The target was malate dehydrogenase from Sulfurimonas sp.

Target sequence: MAKKKKSIEYSHEQVLFNIDTQEYKLIRFHPDTMSVDVKVINDATKKGVLNIGFAELPRAIKQKLKPQK

Starting minibinder sequence: STEAILEDARQTLVDIFDIQDEMDKMGGRFSVKMIREVDRLLGKAGRLLNRLKAMPGLSKAQRKRLKNHVALFNYQKSVPAELIALRAIVLNQ

All structures and outcomes here were computed by a structure prediction model, and none was measured in a lab.

## Variant 1

Applied to the starting design, the first reference, D18→Q/N68→S/Y75→M was predicted to be strongly detrimental to binding. In the binder's third helix, N68 had hydrogen-bonded to the backbone of target T33 and Y75 had rested against target K62, while D18 in the first helix only grazed target P67. The variant could not be placed reliably. A shorter serine and the loss of an aromatic ring may both have weakened the third helix's hold.

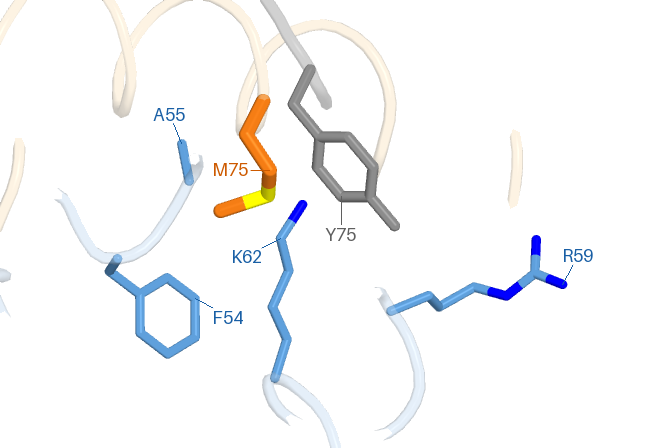
Y75→M near target F54, A55, R59 and K62, with the old side chain in gray, the new one in orange and target residues in blue. The close-ups each come from a single predicted structure, whose polar contacts are dashed; only those that persist from model to model count as bonds in the text.

## Variant 2

With F17→Y/L72→I/Y75→A, predicted binding went down sharply. Binder F17 had nestled among target F54, K62, K66 and P67, and binder L72 had covered target F54 and A55. No dependable pose emerged. Adding a hydroxyl, moving a branch and removing a ring probably disturbed the nonpolar fit around target F54 and K62.

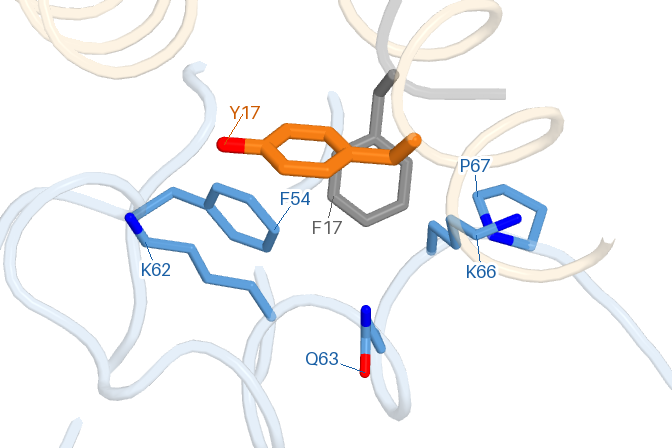
F17→Y beside target F54, K62, K66 and P67.

## Variant 3

The computed result for D15→S/F17→L/D21→R was much weaker binding. Serine gave up the salt bridge to target K69, and leucine kept target F54 and P67 but no longer reached K62 or K66. The binder shifted, with its new R21 hydrogen-bonding to the backbone of target K62 and L65. Those bonds apparently did not make up for the losses.

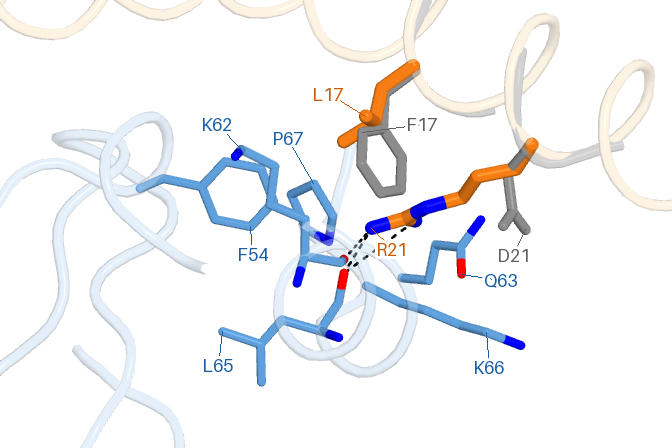
F17→L and D21→R with target F54, K62, Q63, L65 and P67.

## Variant 4

R10→L/D21→F/K25→Y was predicted to be very harmful to binding. Binder R10, in the first helix, had hydrogen-bonded to the backbone of target P31 and Q68 and lain against D32 and M34. Leucine's side chain cannot make such bonds, a plausible reason why the placement became uncertain, even though the variant removed the like-charge pairing of binder K25 with target K66.

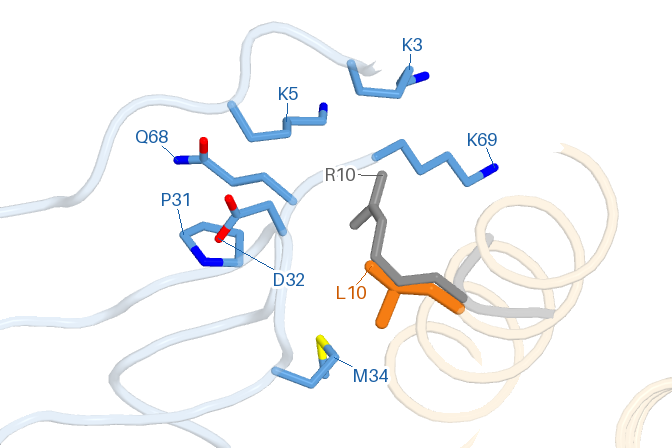
R10→L laid onto the earlier design's pose, near target P31, D32, M34 and Q68.

## Variant 5

When E7→R/D15→Y/D24→N was applied, modelled binding fell steeply. Binder E7 had no steady partner, but D15 had paired with target K69, and D24 with target R59 while hydrogen-bonding to Q63. The new complex was not reliably resolved. Removing acids and adding an arginine likely made the first helix a poor match for this basic surface.

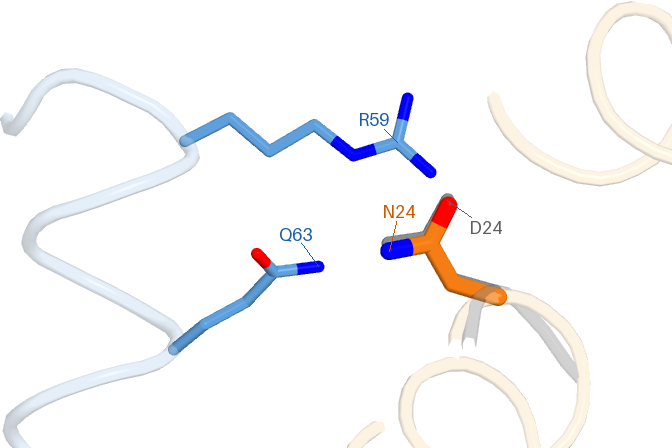
D24→N laid onto the earlier design's pose, beside target R59 and Q63.

## Variant 6

For D24→S/Y75→G/V79→I, the calculation gave weaker binding. Serine lost the links to target R59 and Q63, and glycine had no side chain to lay against target K62. In the shifted pose, binder I79 met target D32, whereas V79 had brushed target R59. The movement suggested that positions 24 and 75 had helped hold the binder in register.

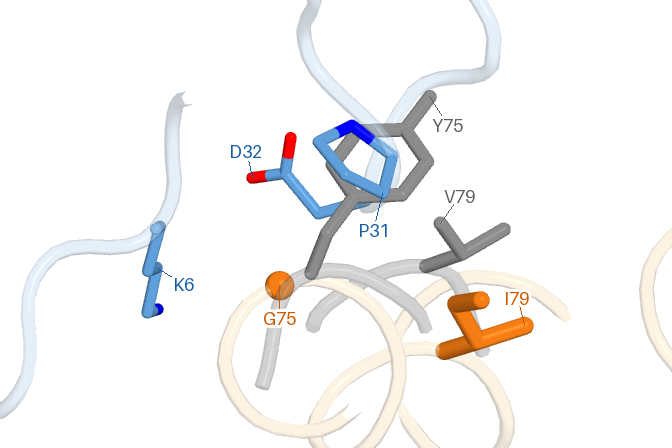
Y75→G and V79→I near target K6, P31 and D32, with the old binder laid onto the new pose.

## Variant 7

F17→L/R65→I/N68→P was expected to impair binding severely. Binder R65 and N68 had both engaged target T33, and F17 had filled the space beside target F54 and P67. No trustworthy pose was found. Proline lacks the backbone NH needed within a helix, so it may have distorted the third helix while leucine shrank the first helix's nonpolar contact.

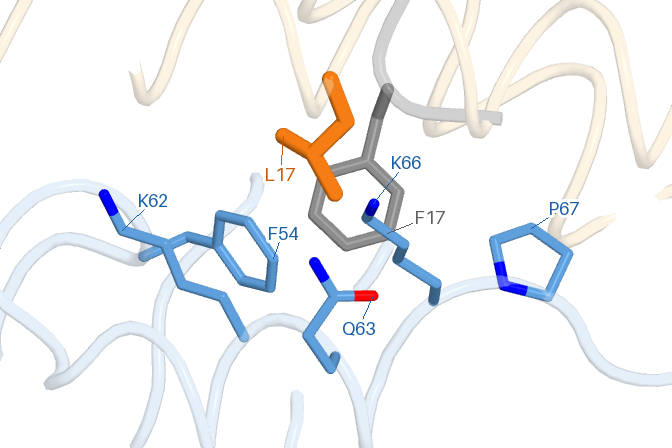
F17→L among target F54, K62, K66 and P67.

## Variant 8

With R10→Q/F17→E/H69→Y, predicted binding went down. Binder Q10 kept the hydrogen bond to the backbone of target P31 and added one to K5, but lost Q68. Binder Y69 retained histidine's contact with target M34 and bonded to the backbone of D32. Binder E17, however, touched only target F54, and a charge in place of the ring may have outweighed the new bonds.

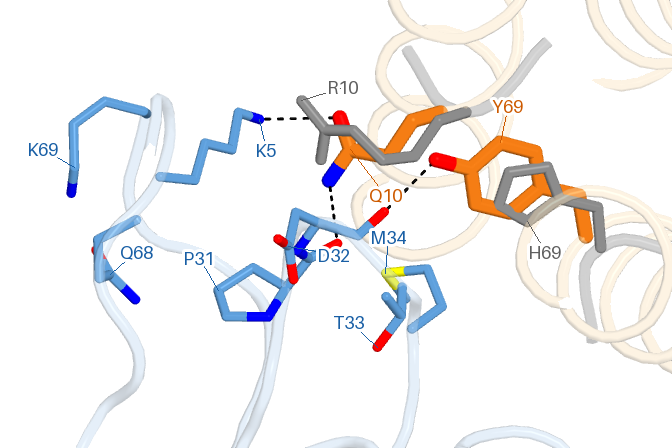
R10→Q and H69→Y with target K5, P31, D32, T33 and M34.

## Variant 9

Computed binding for Q11→Y/D21→N/V79→A was far weaker. Tyrosine gained a contact with target K69, asparagine still skimmed target Q63, and alanine lost a marginal touch on target R59. Binder R10 also came close to the like-charged target K6. These small changes did not explain so large a drop.

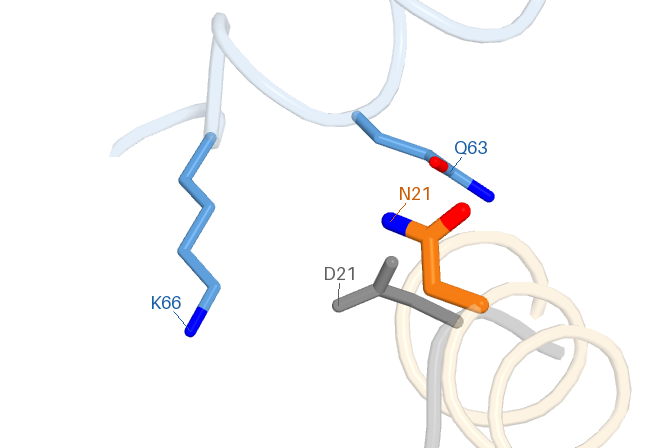
D21→N near target Q63 and K66.

## Variant 10

R10→Y/R65→N/H69→F was predicted to be detrimental to binding. Binder N65 and F69 preserved the contacts with target T33 and M34, respectively. Binder Y10 lay against target K5, P31, M34 and Q68, keeping the backbone bond to Q68 but not to P31. Binder E3 also reached the target's N-terminus, and Q11 met target K69. With so much kept or gained, the contacts left the decline unexplained.

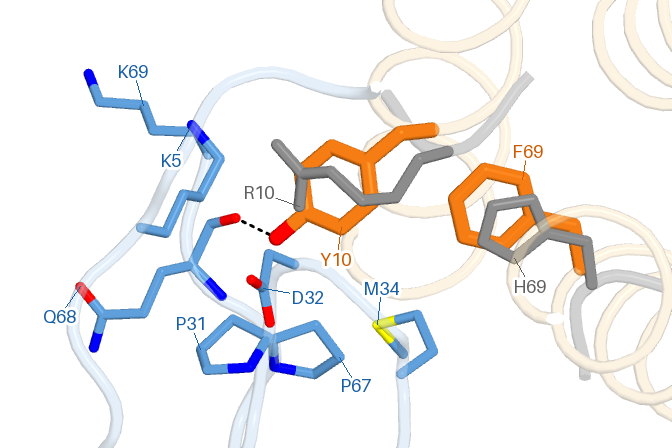
R10→Y and H69→F with target K5, P31, M34 and Q68.

## Variant 11

Once D21→V/A71→L/L83→D was applied, modelled binding dropped a long way. Valine settled against target Q63, and leucine reached target E56 where alanine had only grazed A55. Binder position 83 stayed out of contact. Binder F17 traded target K66 for Q63, and R10 lost its bond to target P31. Leucine beside an acid, or an aspartate destabilizing the third helix, may have been costly, but neither was tested alone.

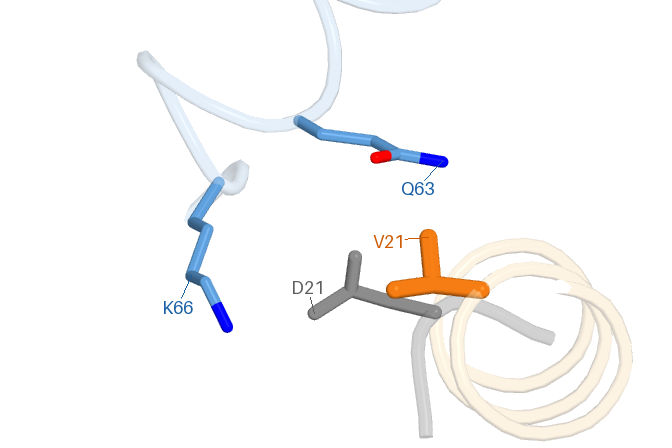
D21→V beside target Q63 and K66.

## Variant 12

The calculation for R10→E/V14→T/D21→I gave much weaker binding. Binder V14 had sat against the target's C-terminal loop at P67, Q68 and K69, and threonine made that spot more polar. Glutamate could not donate arginine's hydrogen bonds and would have faced the acidic target D32. Either could have contributed to the lack of a reliable pose.

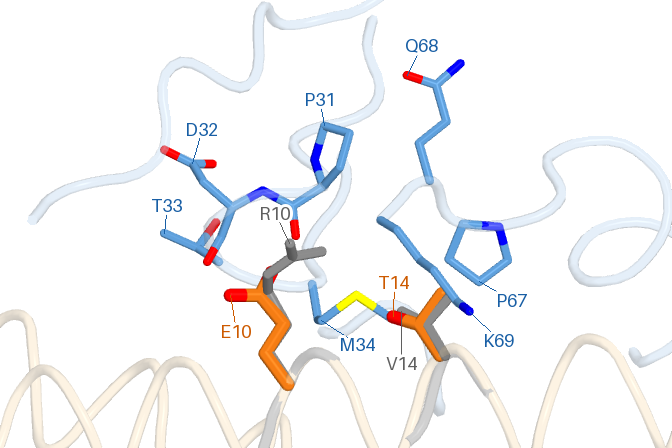
R10→E and V14→T laid onto the earlier design's pose, near target P31, D32, P67 and Q68.

## Variant 13

R10→Q/V14→Q/N68→Q was predicted to damage binding badly, and the binder's position was left uncertain. All the old side chains had engaged target loops, around P31 to T33 and P67 to K69. Glutamine is uncharged at position 10, more polar than valine at 14 and longer than asparagine at 68, so it may have fitted each site less well.

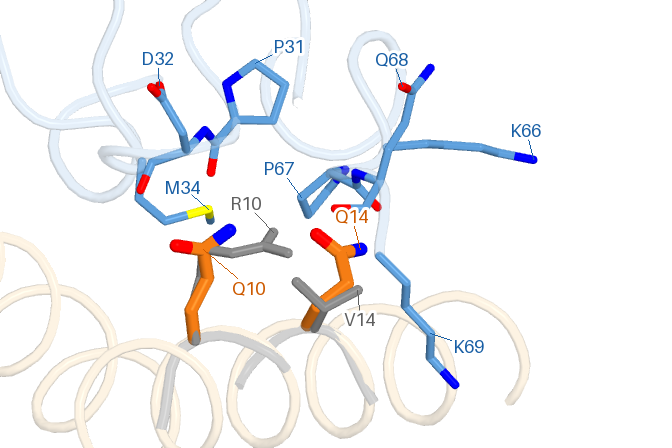
R10→Q and V14→Q laid onto the earlier design's pose, near target P31, M34, P67 and Q68.

## Variant 14

With Q11→G/N74→E/V79→T, predicted binding went up. Binder G11 scarcely touched target K69, and E74 and T79 had no steady partners. Binder D15, though, now lay against target K69 as well as pairing with its charge. Glycine may have made room for that lysine, and the added acid may have suited the basic target, but the contacts explained little. This variant became the reference.

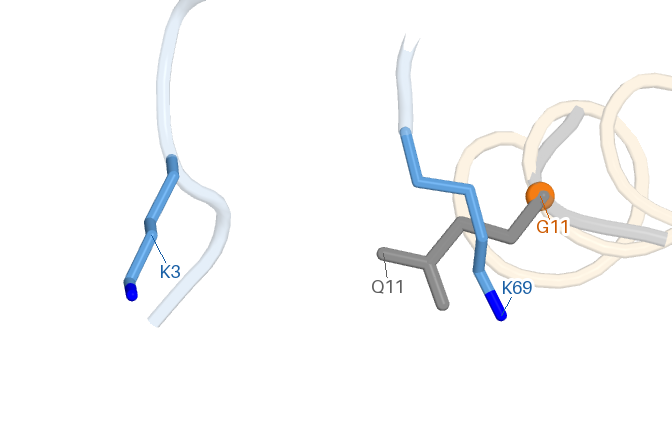
Q11→G near target K3 and K69.

## Variant 15

Computed binding for H69→F/L72→W/Y75→D was tighter. Binder F69 stayed on target M34, while W72 gave up target A55 and spanned M34, F54 and P67. Binder D75 replaced tyrosine's nonpolar contact with a salt bridge to target K62. Binder F17 also gained target Q63, and R10 lost its bond to target P31, so that bond appeared dispensable.

The larger ring probably filled the nonpolar patch better, with the acid complementing the lysine at its edge, although their shares could not be separated. All three mutations were carried into the new reference.

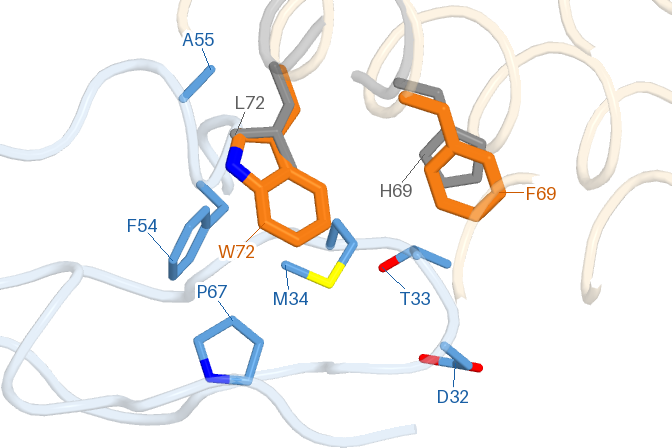
L72→W and H69→F with target M34, F54, A55 and P67.

## Variant 16

Applied to this reference, F17→Y/R65→Y/N68→Q was predicted to be highly unfavorable for binding. Binder F17 had been surrounded by target F54, K62, Q63 and P67, while R65 and N68 held target T33. As in variant 2, tyrosine at 17 came with an unreliable pose. The site may have had no room for a hydroxyl, though the changes facing target T33 could also have been responsible.

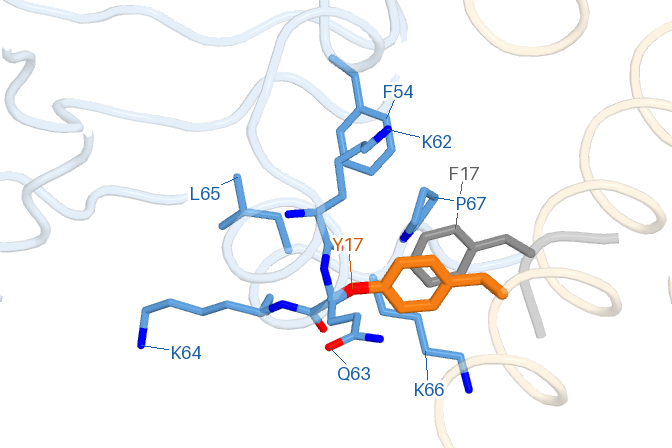
F17→Y among target F54, K62, Q63 and P67.

## Variant 17

When R10→N/K64→Y/R65→H was applied, expected binding fell sharply. The binder adopted a different pose, with N10 touching only target D32, where arginine had reached K5, M34, K69 and the backbone of Q68. Binder Y64 exchanged lysine's hydrogen bond to target N51 for one to the backbone of G53, and H65 only skimmed target D32 and T33. Losing these long, flexible side chains probably loosened the original arrangement.

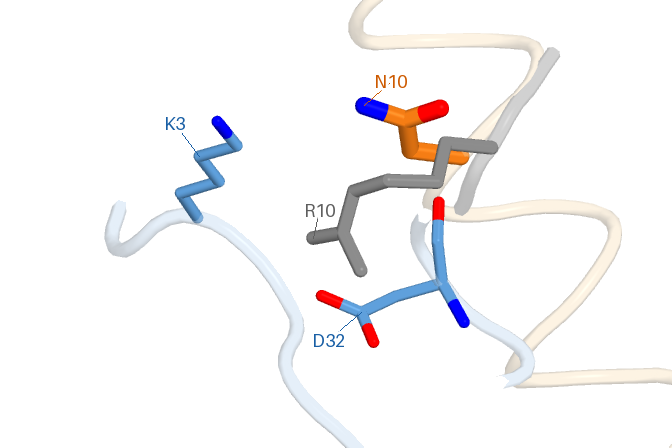
R10→N near target K3 and D32, with the old binder laid onto the new pose.

## Variant 18

For D21→V/K33→S/P80→V, the computed result was tighter binding. Valine rested against target Q63, which aspartate had hardly reached, while binder positions 33 and 80 stayed out of contact. Binder E82 regained its salt bridge to target R59, and binder K25 no longer sat near target K66.

Removing a proline may have steadied the third helix near E82. Since D21→V had also appeared in variant 11, its effect either depended on context or was outweighed there. This variant became the reference.

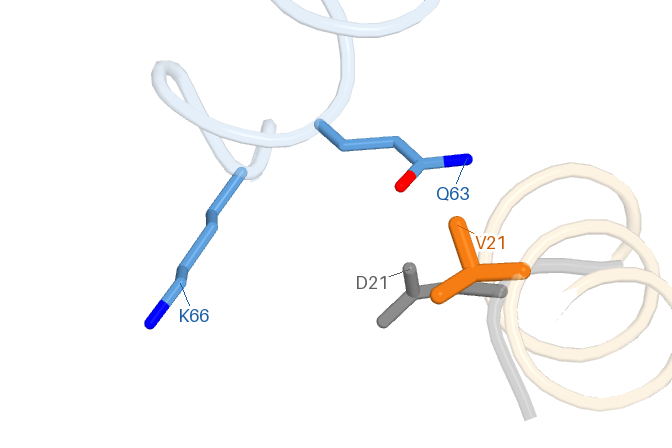
D21→V next to target Q63 and K66.

## Variant 19

D15→L/R65→I/W72→E was predicted to be detrimental to binding. Leucine lost target K69, while isoleucine kept target T33. Binder E72 still touched target M34 and F54 and paired with K62, but no longer reached P67. Binder D24 also lost target R59 and Q63, although T79 gained a hydrogen bond to R59. The new polar contacts apparently could not replace the large ring and the first helix's salt bridges.

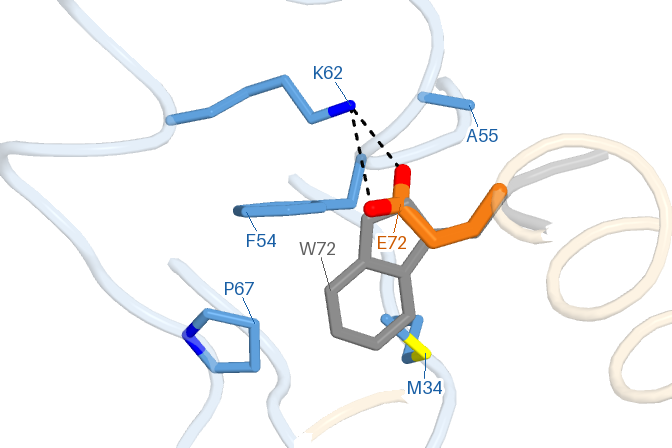
W72→E with target M34, F54, K62 and P67.

## Final design and target preferences

Variant 18 was the best design overall, combining the mutations of variants 14, 15 and 18. It had a confidently modelled interface and was predicted to bind far better than the start.

Final sequence: STEAILEDARGTLVDIFDIQVEMDKMGGRFSVSMIREVDRLLGKAGRLLNRLKAMPGLSKAQRKRLKNFVAWFEDQKSTVAELIALRAIVLNQ

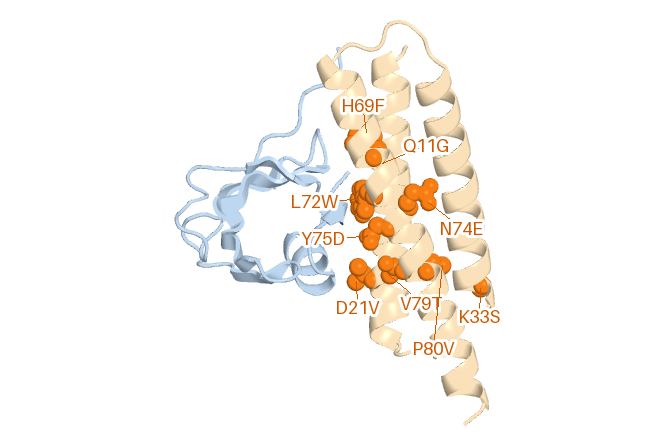
The whole final complex, with the target in pale blue, the binder in pale orange and side chains that differ from the start as orange spheres.

Mutations always came in groups, so these preferences were inferred from patterns. The predictions favored an aromatic center, with binder F17, F69 and W72 covering the patch formed by target M34, F54 and P67. Small nonpolar side chains flanked it, with binder V14 on the target's C-terminal loop and V21 on target Q63.

Around that center, they favored acids facing the target's basic residues: binder D15 for K69, D24 and E82 for R59, and D75 for K62. They also favored keeping binder R10 for its long reach and its bond to the backbone of target Q68, along with K64 for target N51, and R65 and N68 for target T33.

Every variant that replaced binder R10, V14, D15, F17, D24, R65 or N68 was predicted to bind less well. The predictions argued against shrinking or adding polarity to the aromatic center, removing the paired acids or putting proline into the third helix, and extra hydrogen bonds did not appear to compensate for such losses.